# Mutating a minibinder against a TerB family protein

The target is a TerB family tellurite resistance protein from Maribacter sp., and the sequence shown may be one domain of it.

Target sequence: MENIKEKLHHNLGKLFYAVAMADKKIEVEEITVFKTEIRNRWGDPDVKQNELAVKGHHEIINVFTQLQAITAESDSCFNEFSEFYNEHKNLFSTDIKKRIWNTAQAIALSFAHKNKSELILLAKLKILLEK

Starting binder, 93 residues: SEEERELREAKKELKALLKEIFKEVGDPERIAAIVETLIELLERMIDDIEDDDDGDDDERRRLYRFYEELKEIAKELYGEYIEELRRRERRRR

Here is the predicted structure of the unmutated complex.
Amino acid sequence: MENIKEKLHHNLGKLFYAVAMADKKIEVEEITVFKTEIRNRWGDPDVKQNELAVKGHHEIINVFTQLQAITAESDSCFNEFSEFYNEHKNLFSTDIKKRIWNTAQAIALSFAHKNKSELILLAKLKILLEK
Amino acid sequence: SEEERELREAKKELKALLKEIFKEVGDPERIAAIVETLIELLERMIDDIEDDDDGDDDERRRLYRFYEELKEIAKELYGEYIEELRRRERRRR
């Protein structure tokens, strides 16, 4: 459980980086917004929440920071998440899928300075999560 | 201009993506859920533009138009899909 929870959060870091990097740029101010969104949705809960969602924010942010430091390609990171999703569908309950989708939307809305790349990536994510 | 090119390309990509989904996903209920979600996303992006107090008015207007046009394309393609399903159902009577 704990090893797979860490893998889940690791791969969520790839996904959320892919969303943030969809327009090929991440501004310094946007990194702070990203961290806030991740802490709010994957951090310490105010109420009881899904165990897989709790305290994931450290790993998610760590992976994001590593990928940003090497300027990883958005599409590559999305594909890595997609492979993980397809191999581990049992981890992705309805509650986890909703949380992932809401987080991706919040990131995209916070970074809403490009229309095309952002929207297409979210559409691909929605399709993936409905498979 | 570059912005006009980006809009044209985004429209083409969204059309291609939706047409691919219509062909690969054989379940009308899943297609409806995907399309409704995309429309809701576009509406949220529009609402975010309207709430942005420090944005450039020209860019805000272009983004608003861009999201509205994509929303209308999604509705149009979905409507065409639904009409095709209804046409097939009538012929099977």

The site lies in the largely helical C-terminal part of the target, where W101, L109, L119, I120, L122, A123 and I127 offer nonpolar surface among charged residues such as K116, K126 and E130. The binder meets it with three helices. All structures and binding effects described here are computed rather than measured. Each design adds one mutation to the baseline, the best design so far.

1. The first design changes R to A at position 30, in binder helix 2, where the arginine only grazes target E130. Should the binder carry this mutation, its affinity is predicted to fall. The model finds no reliable placement for the variant. The arginine's positive charge near E130 may matter more than its light contact suggests.

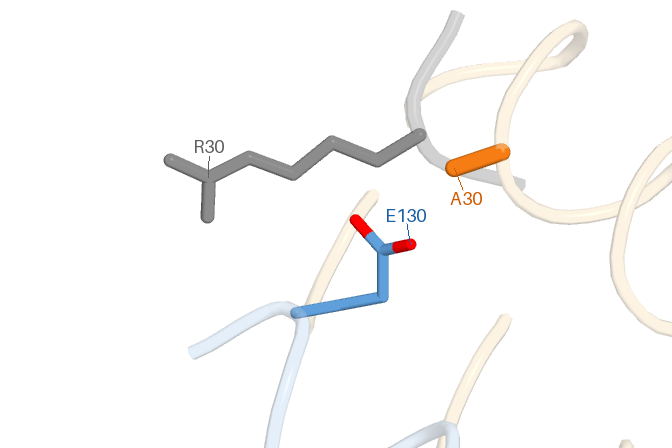
R to A at position 30 beside target E130, with the old side chain gray, the new one orange and the target residue blue. Here and below, any dashes link polar atoms that lie close in one sampled model; a bond that most other predictions lack is treated as absent in the text.

2. I to V at position 34 shortens a helix 2 side chain that rests against target E130. Compared with the baseline, its modelled binding is judged about equivalent. Valine keeps that contact and also meets target K126, so the missing carbon seems dispensable. The baseline retains isoleucine.

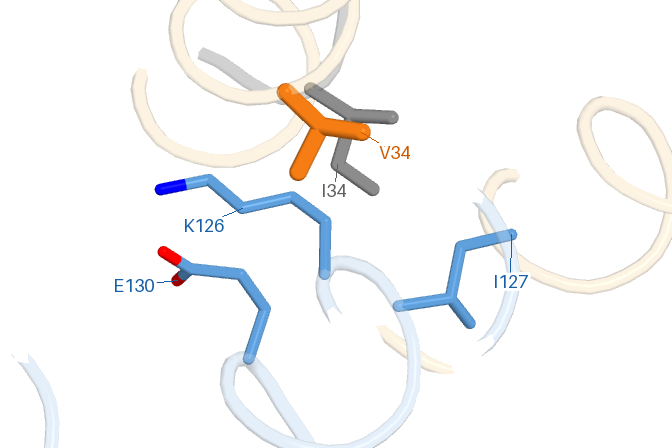
I to V at position 34, with target K126, I127 and E130.

3. L to T at position 38 replaces the helix 2 leucine that covers target A123. If this mutation is applied, binding is expected to go down. No dependable bound structure emerges. Threonine is shorter and carries a hydroxyl, which probably makes it a poor partner for the alanine's methyl group.

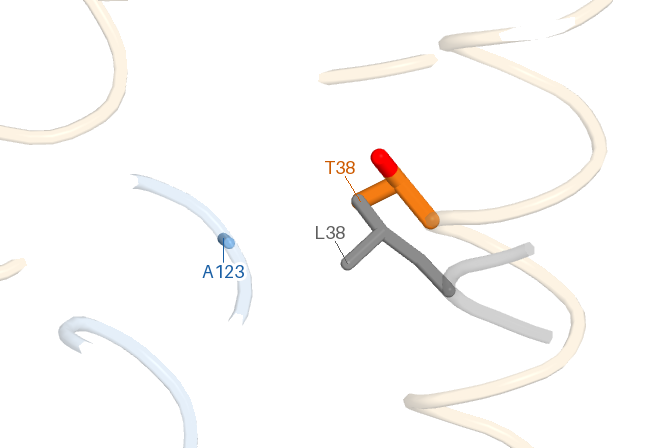
L to T at position 38, with target A123.

4. T to S at position 37 removes a methyl group from a helix 2 residue lying against target W101 and K126. Set against the baseline, the variant is far superior in predicted binding. Serine keeps both contacts and adds a hydrogen bond to K126, perhaps because its hydroxyl can turn more freely. This design becomes the baseline.

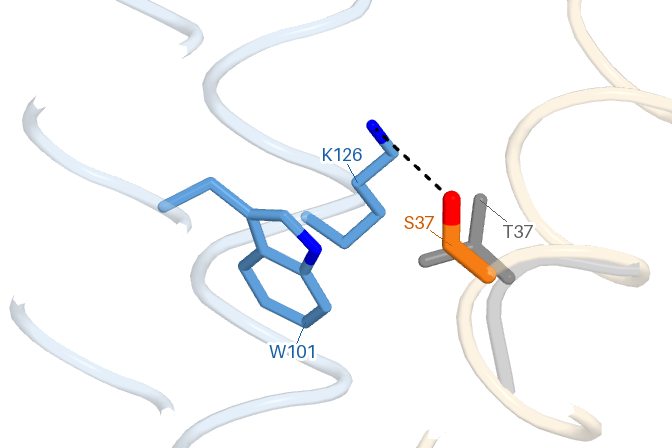
T to S at position 37, with target W101 and K126.

5. L to W at position 70 enlarges a helix 3 residue that just brushes target L119. With this mutation, affinity is predicted to fall. Tryptophan presses against target L119 and I120, so added contact is no guarantee of improvement. Its large ring may be hard to accommodate here.

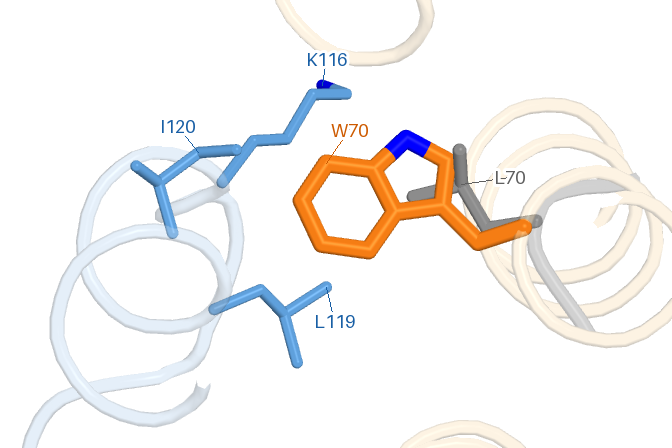
L to W at position 70, with target K116, L119 and I120.

6. E to W at position 13 replaces a helix 1 glutamate that lies against target I120 and forms a salt bridge with target K124. Its computed binding is judged far worse than the baseline's, and the binder cannot be placed with confidence. Tryptophan cannot pair with the lysine's charge, and its bulk may compound the loss.

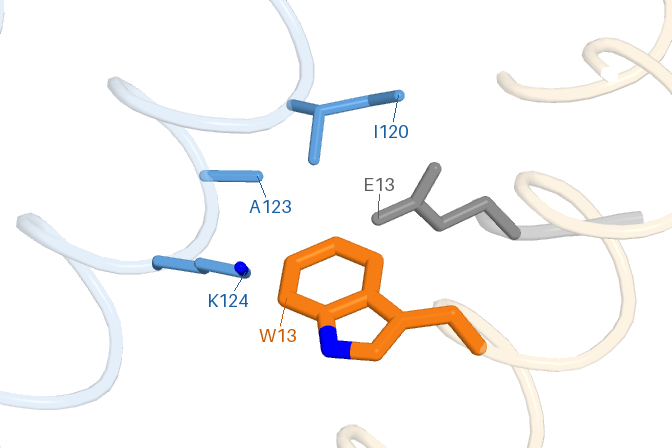
E to W at position 13, with target I120, A123 and K124.

7. L to I at position 38 moves the branch in the side chain covering target A123. If it is applied, binding is expected to stay roughly flat. Isoleucine covers A123 too. Together with the threonine result, this suggests that size and nonpolar character matter more than exact shape. Leucine stays in the baseline.

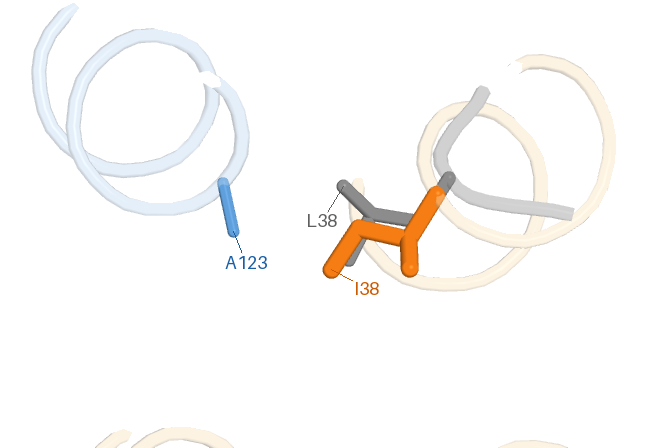
L to I at position 38, with target A123.

8. L to N at position 41 alters a helix 2 residue nestled against target L119 and L122. Against the baseline, predicted binding is far inferior, and the model gives no trustworthy complex. Asparagine is near leucine in size, but burying its amide among leucines probably costs hydrogen bonds to water without replacing them.

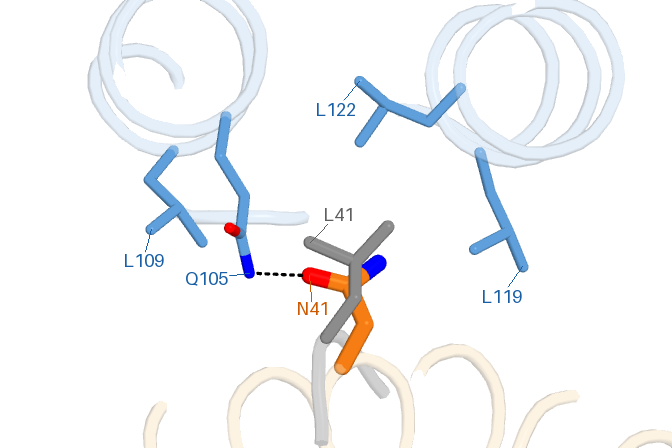
L to N at position 41, with target Q105, L109, L119 and L122.

9. R to K at position 30 replaces an arginine that, in the current baseline, hydrogen bonds to the backbone of target E130. Should the binder carry lysine, its predicted affinity holds about steady. Lysine makes the same bond, suggesting that either long, positive side chain serves. The baseline keeps arginine.

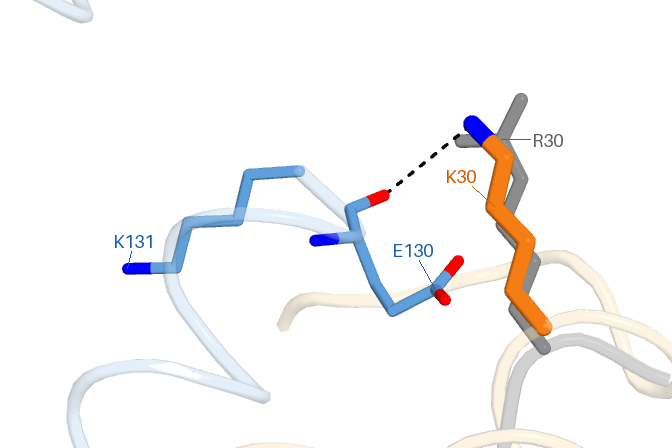
R to K at position 30, with target E130 and K131.

10. R to Y at position 30 exchanges that same partner of the target E130 backbone for an aromatic residue. Modelled binding is judged far worse, and the bound arrangement becomes uncertain. Like alanine, tyrosine lacks the positive charge, and its rigid ring may also fit badly.

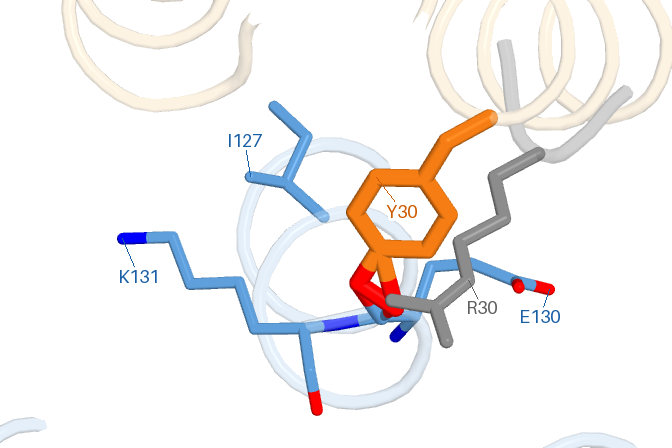
R to Y at position 30, with target I127, E130 and K131.

11. V to I at position 25 lengthens a binder loop residue that has no consistent contact with the target. If it is applied, binding is expected to go up. Isoleucine just reaches target K131, a touch too light to explain the gain with any certainty. The mutation joins S37 in the baseline.

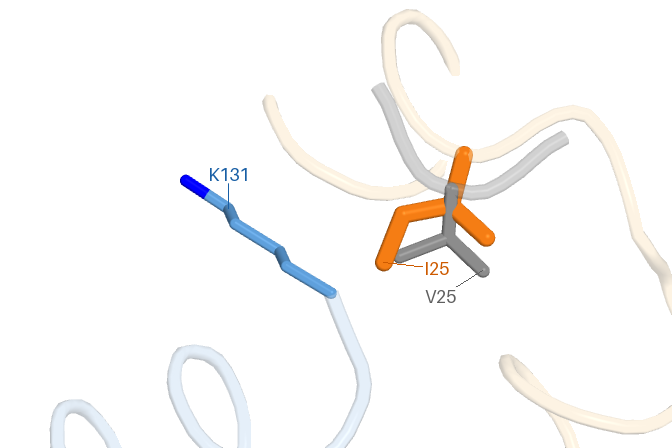
V to I at position 25, with target K131.

12. L to Y at position 41 puts a ring in place of the leucine touching target L119 and L122. Set against the baseline, the variant is inferior in computed binding. Tyrosine keeps these partners and adds target Q105, A108 and L109, but the salt bridges from binder E13 to target K124 and from binder D48 to target K114 disappear. The ring may shift the binder at the expense of distant contacts.

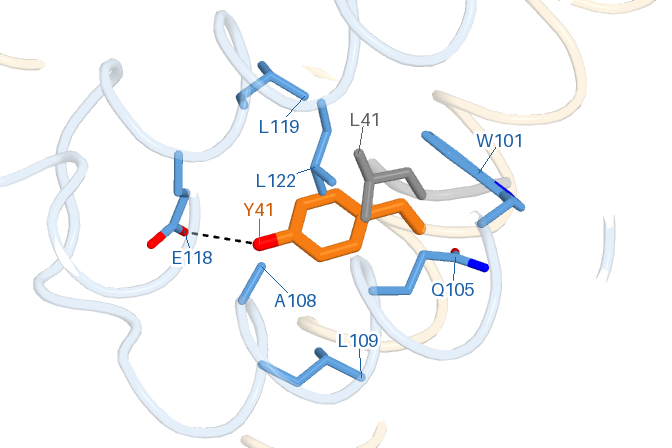
L to Y at position 41, with target W101, Q105, A108, L109, E118, L119 and L122.

13. L to F at position 63 changes a helix 3 residue that scarcely reaches K114 in a target loop. With phenylalanine, affinity is predicted to rise. The ring settles against K114, plausibly along the hydrocarbon part of the lysine. Binder D48 trades its salt bridge with K114 for packing and a hydrogen bond with target H113, and binder L7 meets target K116, so the benefit may be spread out. The baseline now carries I25, S37 and F63.

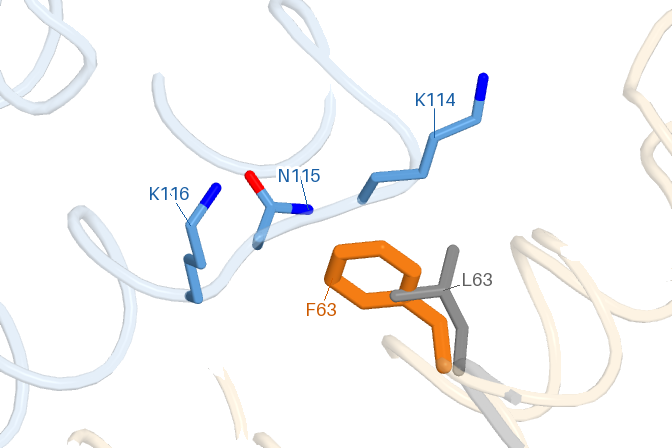
L to F at position 63, with target K114, N115 and K116.

14. L to N at position 41 is made on this new baseline, where the leucine contacts target Q105, L119 and L122. Its predicted binding is judged far worse. Again no reliable placement is found, suggesting that gains elsewhere cannot offset a small polar residue in this nonpolar patch.

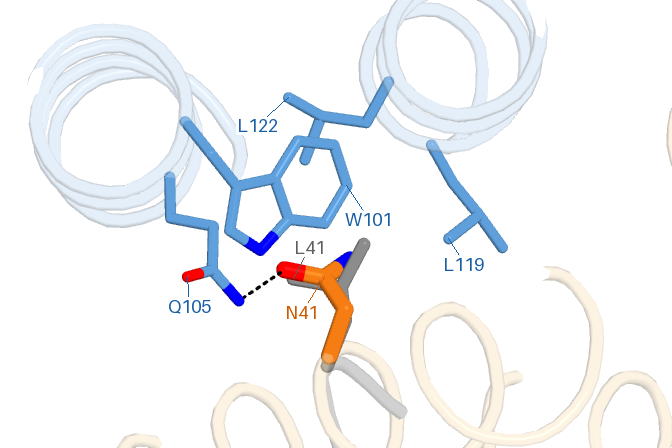
L to N at position 41, with target W101, Q105, L119 and L122.

15. E to D at position 3 shortens a helix 1 residue with no lasting target contact. If it is applied, binding is expected to go down sharply. Aspartate makes no lasting contact either. Elsewhere, binder A10 replaces L7 against target K116, binder E13 loses its salt bridge, and binder F66 leaves target L119. Local contacts do not explain the result, though aspartate's lower helix propensity may contribute.

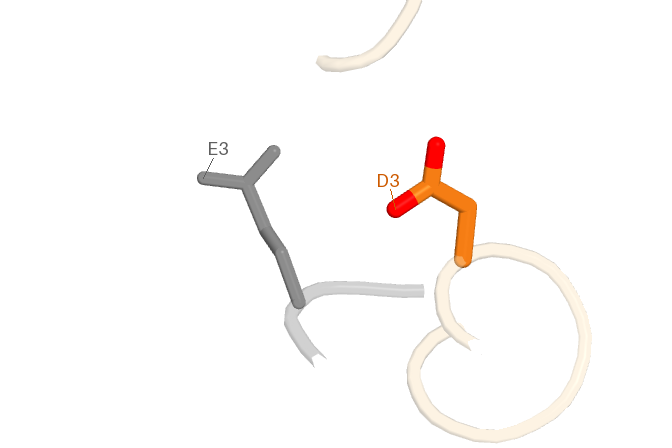
E to D at position 3, with the old binder laid onto the new pose and no target residue near enough to draw.

16. S to E at position 37 replaces the serine that touches target W101 and hydrogen bonds to target K126. Against the baseline, modelled binding is far inferior. Glutamate forms a hydrogen bond with W101 and a salt bridge with K126, but it no longer packs against W101, and binder I34 loses target I127. Since serine also beats threonine, a small side chain seems to suit this spot.

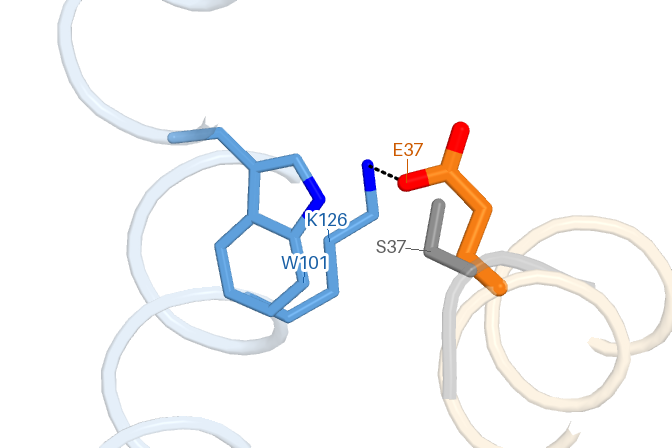
S to E at position 37, with target W101 and K126.

17. M to K at position 45 changes a helix 2 residue seated among target L109, N115 and L119. Should the binder carry lysine, its predicted affinity falls steeply. Lysine keeps L109 and forms a salt bridge with target E118, but gives up N115 and L119, while binder R44 loses its hydrogen bond to target Q105. The charge pair apparently cannot repay the lost packing.

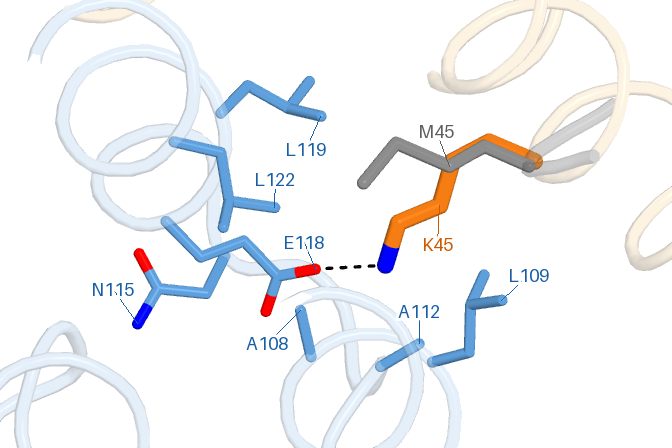
M to K at position 45, with target A108, L109, A112, N115, E118, L119 and L122.

18. L to Y at position 41 returns with binder F63 present, replacing the leucine against target Q105, L119 and L122. Its computed binding is judged far worse. Tyrosine contacts target A108, L109, L119 and L122, but binder M45 loses target L119 and binder E13 again loses its salt bridge. As before, the ring probably disturbs the wider fit.

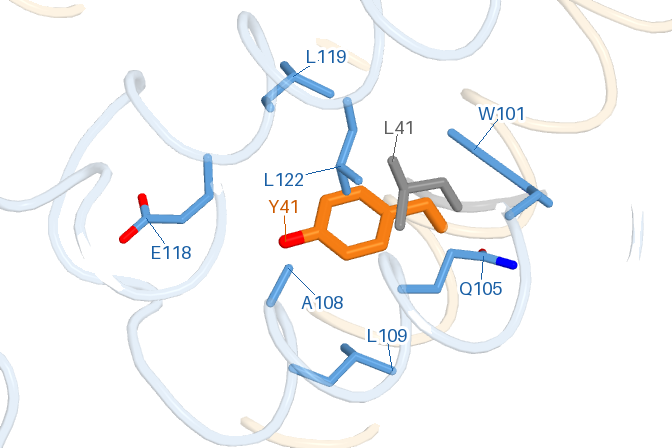
L to Y at position 41, with target W101, Q105, A108, L109, E118, L119 and L122.

19. L to F at position 70 replaces a leucine that now rests against target L119. If it is applied, binding is expected to drop greatly. Phenylalanine has no stable target contact, and binder D48 lets go of target H113, although binder E20 gains a salt bridge with target K131. Taken with the tryptophan result, this suggests that aromatic rings fit the position poorly.

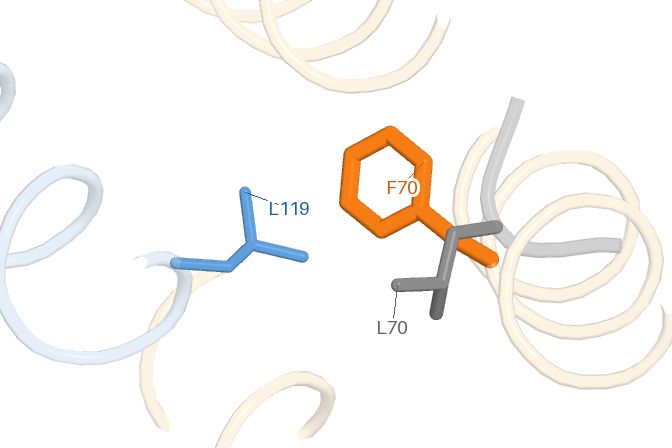
L to F at position 70, with target L119.

The best design is design 13, which combines V to I at position 25, T to S at position 37 and L to F at position 63. It is predicted to bind far better than the starting binder, and its interface is modelled with confidence.

Final sequence: SEEERELREAKKELKALLKEIFKEIGDPERIAAIVESLIELLERMIDDIEDDDDGDDDERRRFYRFYEELKEIAKELYGEYIEELRRRERRRR

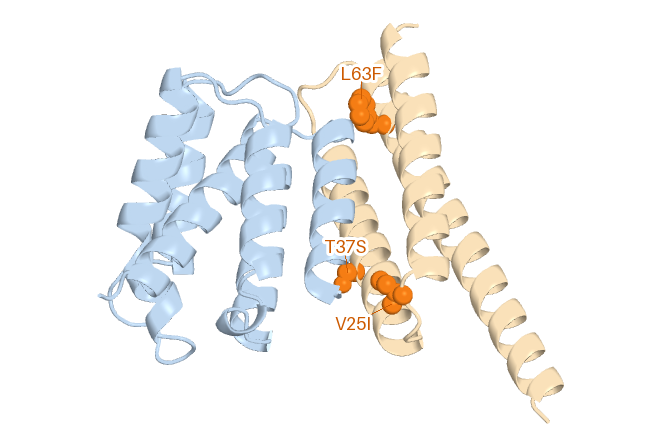
The final complex, with the target pale blue, the binder pale orange and the side chains that differ from the start as orange spheres.

Against this target, the predictions favor a nonpolar, nonaromatic center on binder helix 2: leucine or isoleucine at 38 over target A123, leucine at 41 against target L119 and L122, and methionine at 45 against target L109 and L119. Isoleucine or valine serves at 34. The largest predicted gain comes from serine at 37, a small hydrogen-bonding residue beside target W101 and K126.

Around that center, the predictions favor a binder with glutamate at 13 facing target K124, arginine or lysine at 30 near target E130, phenylalanine at 63 against target K114 and leucine at 70 against target L119. They also prefer isoleucine at 25 and glutamate at 3, for less evident reasons. They disfavor polar replacements at 38, 41 and 45, aromatic rings at 13, 30, 41 and 70, and alanine at 30. Glutamate at 37 and lysine at 45 add a final caution: a new salt bridge can lower predicted binding when it comes with the loss of existing packing.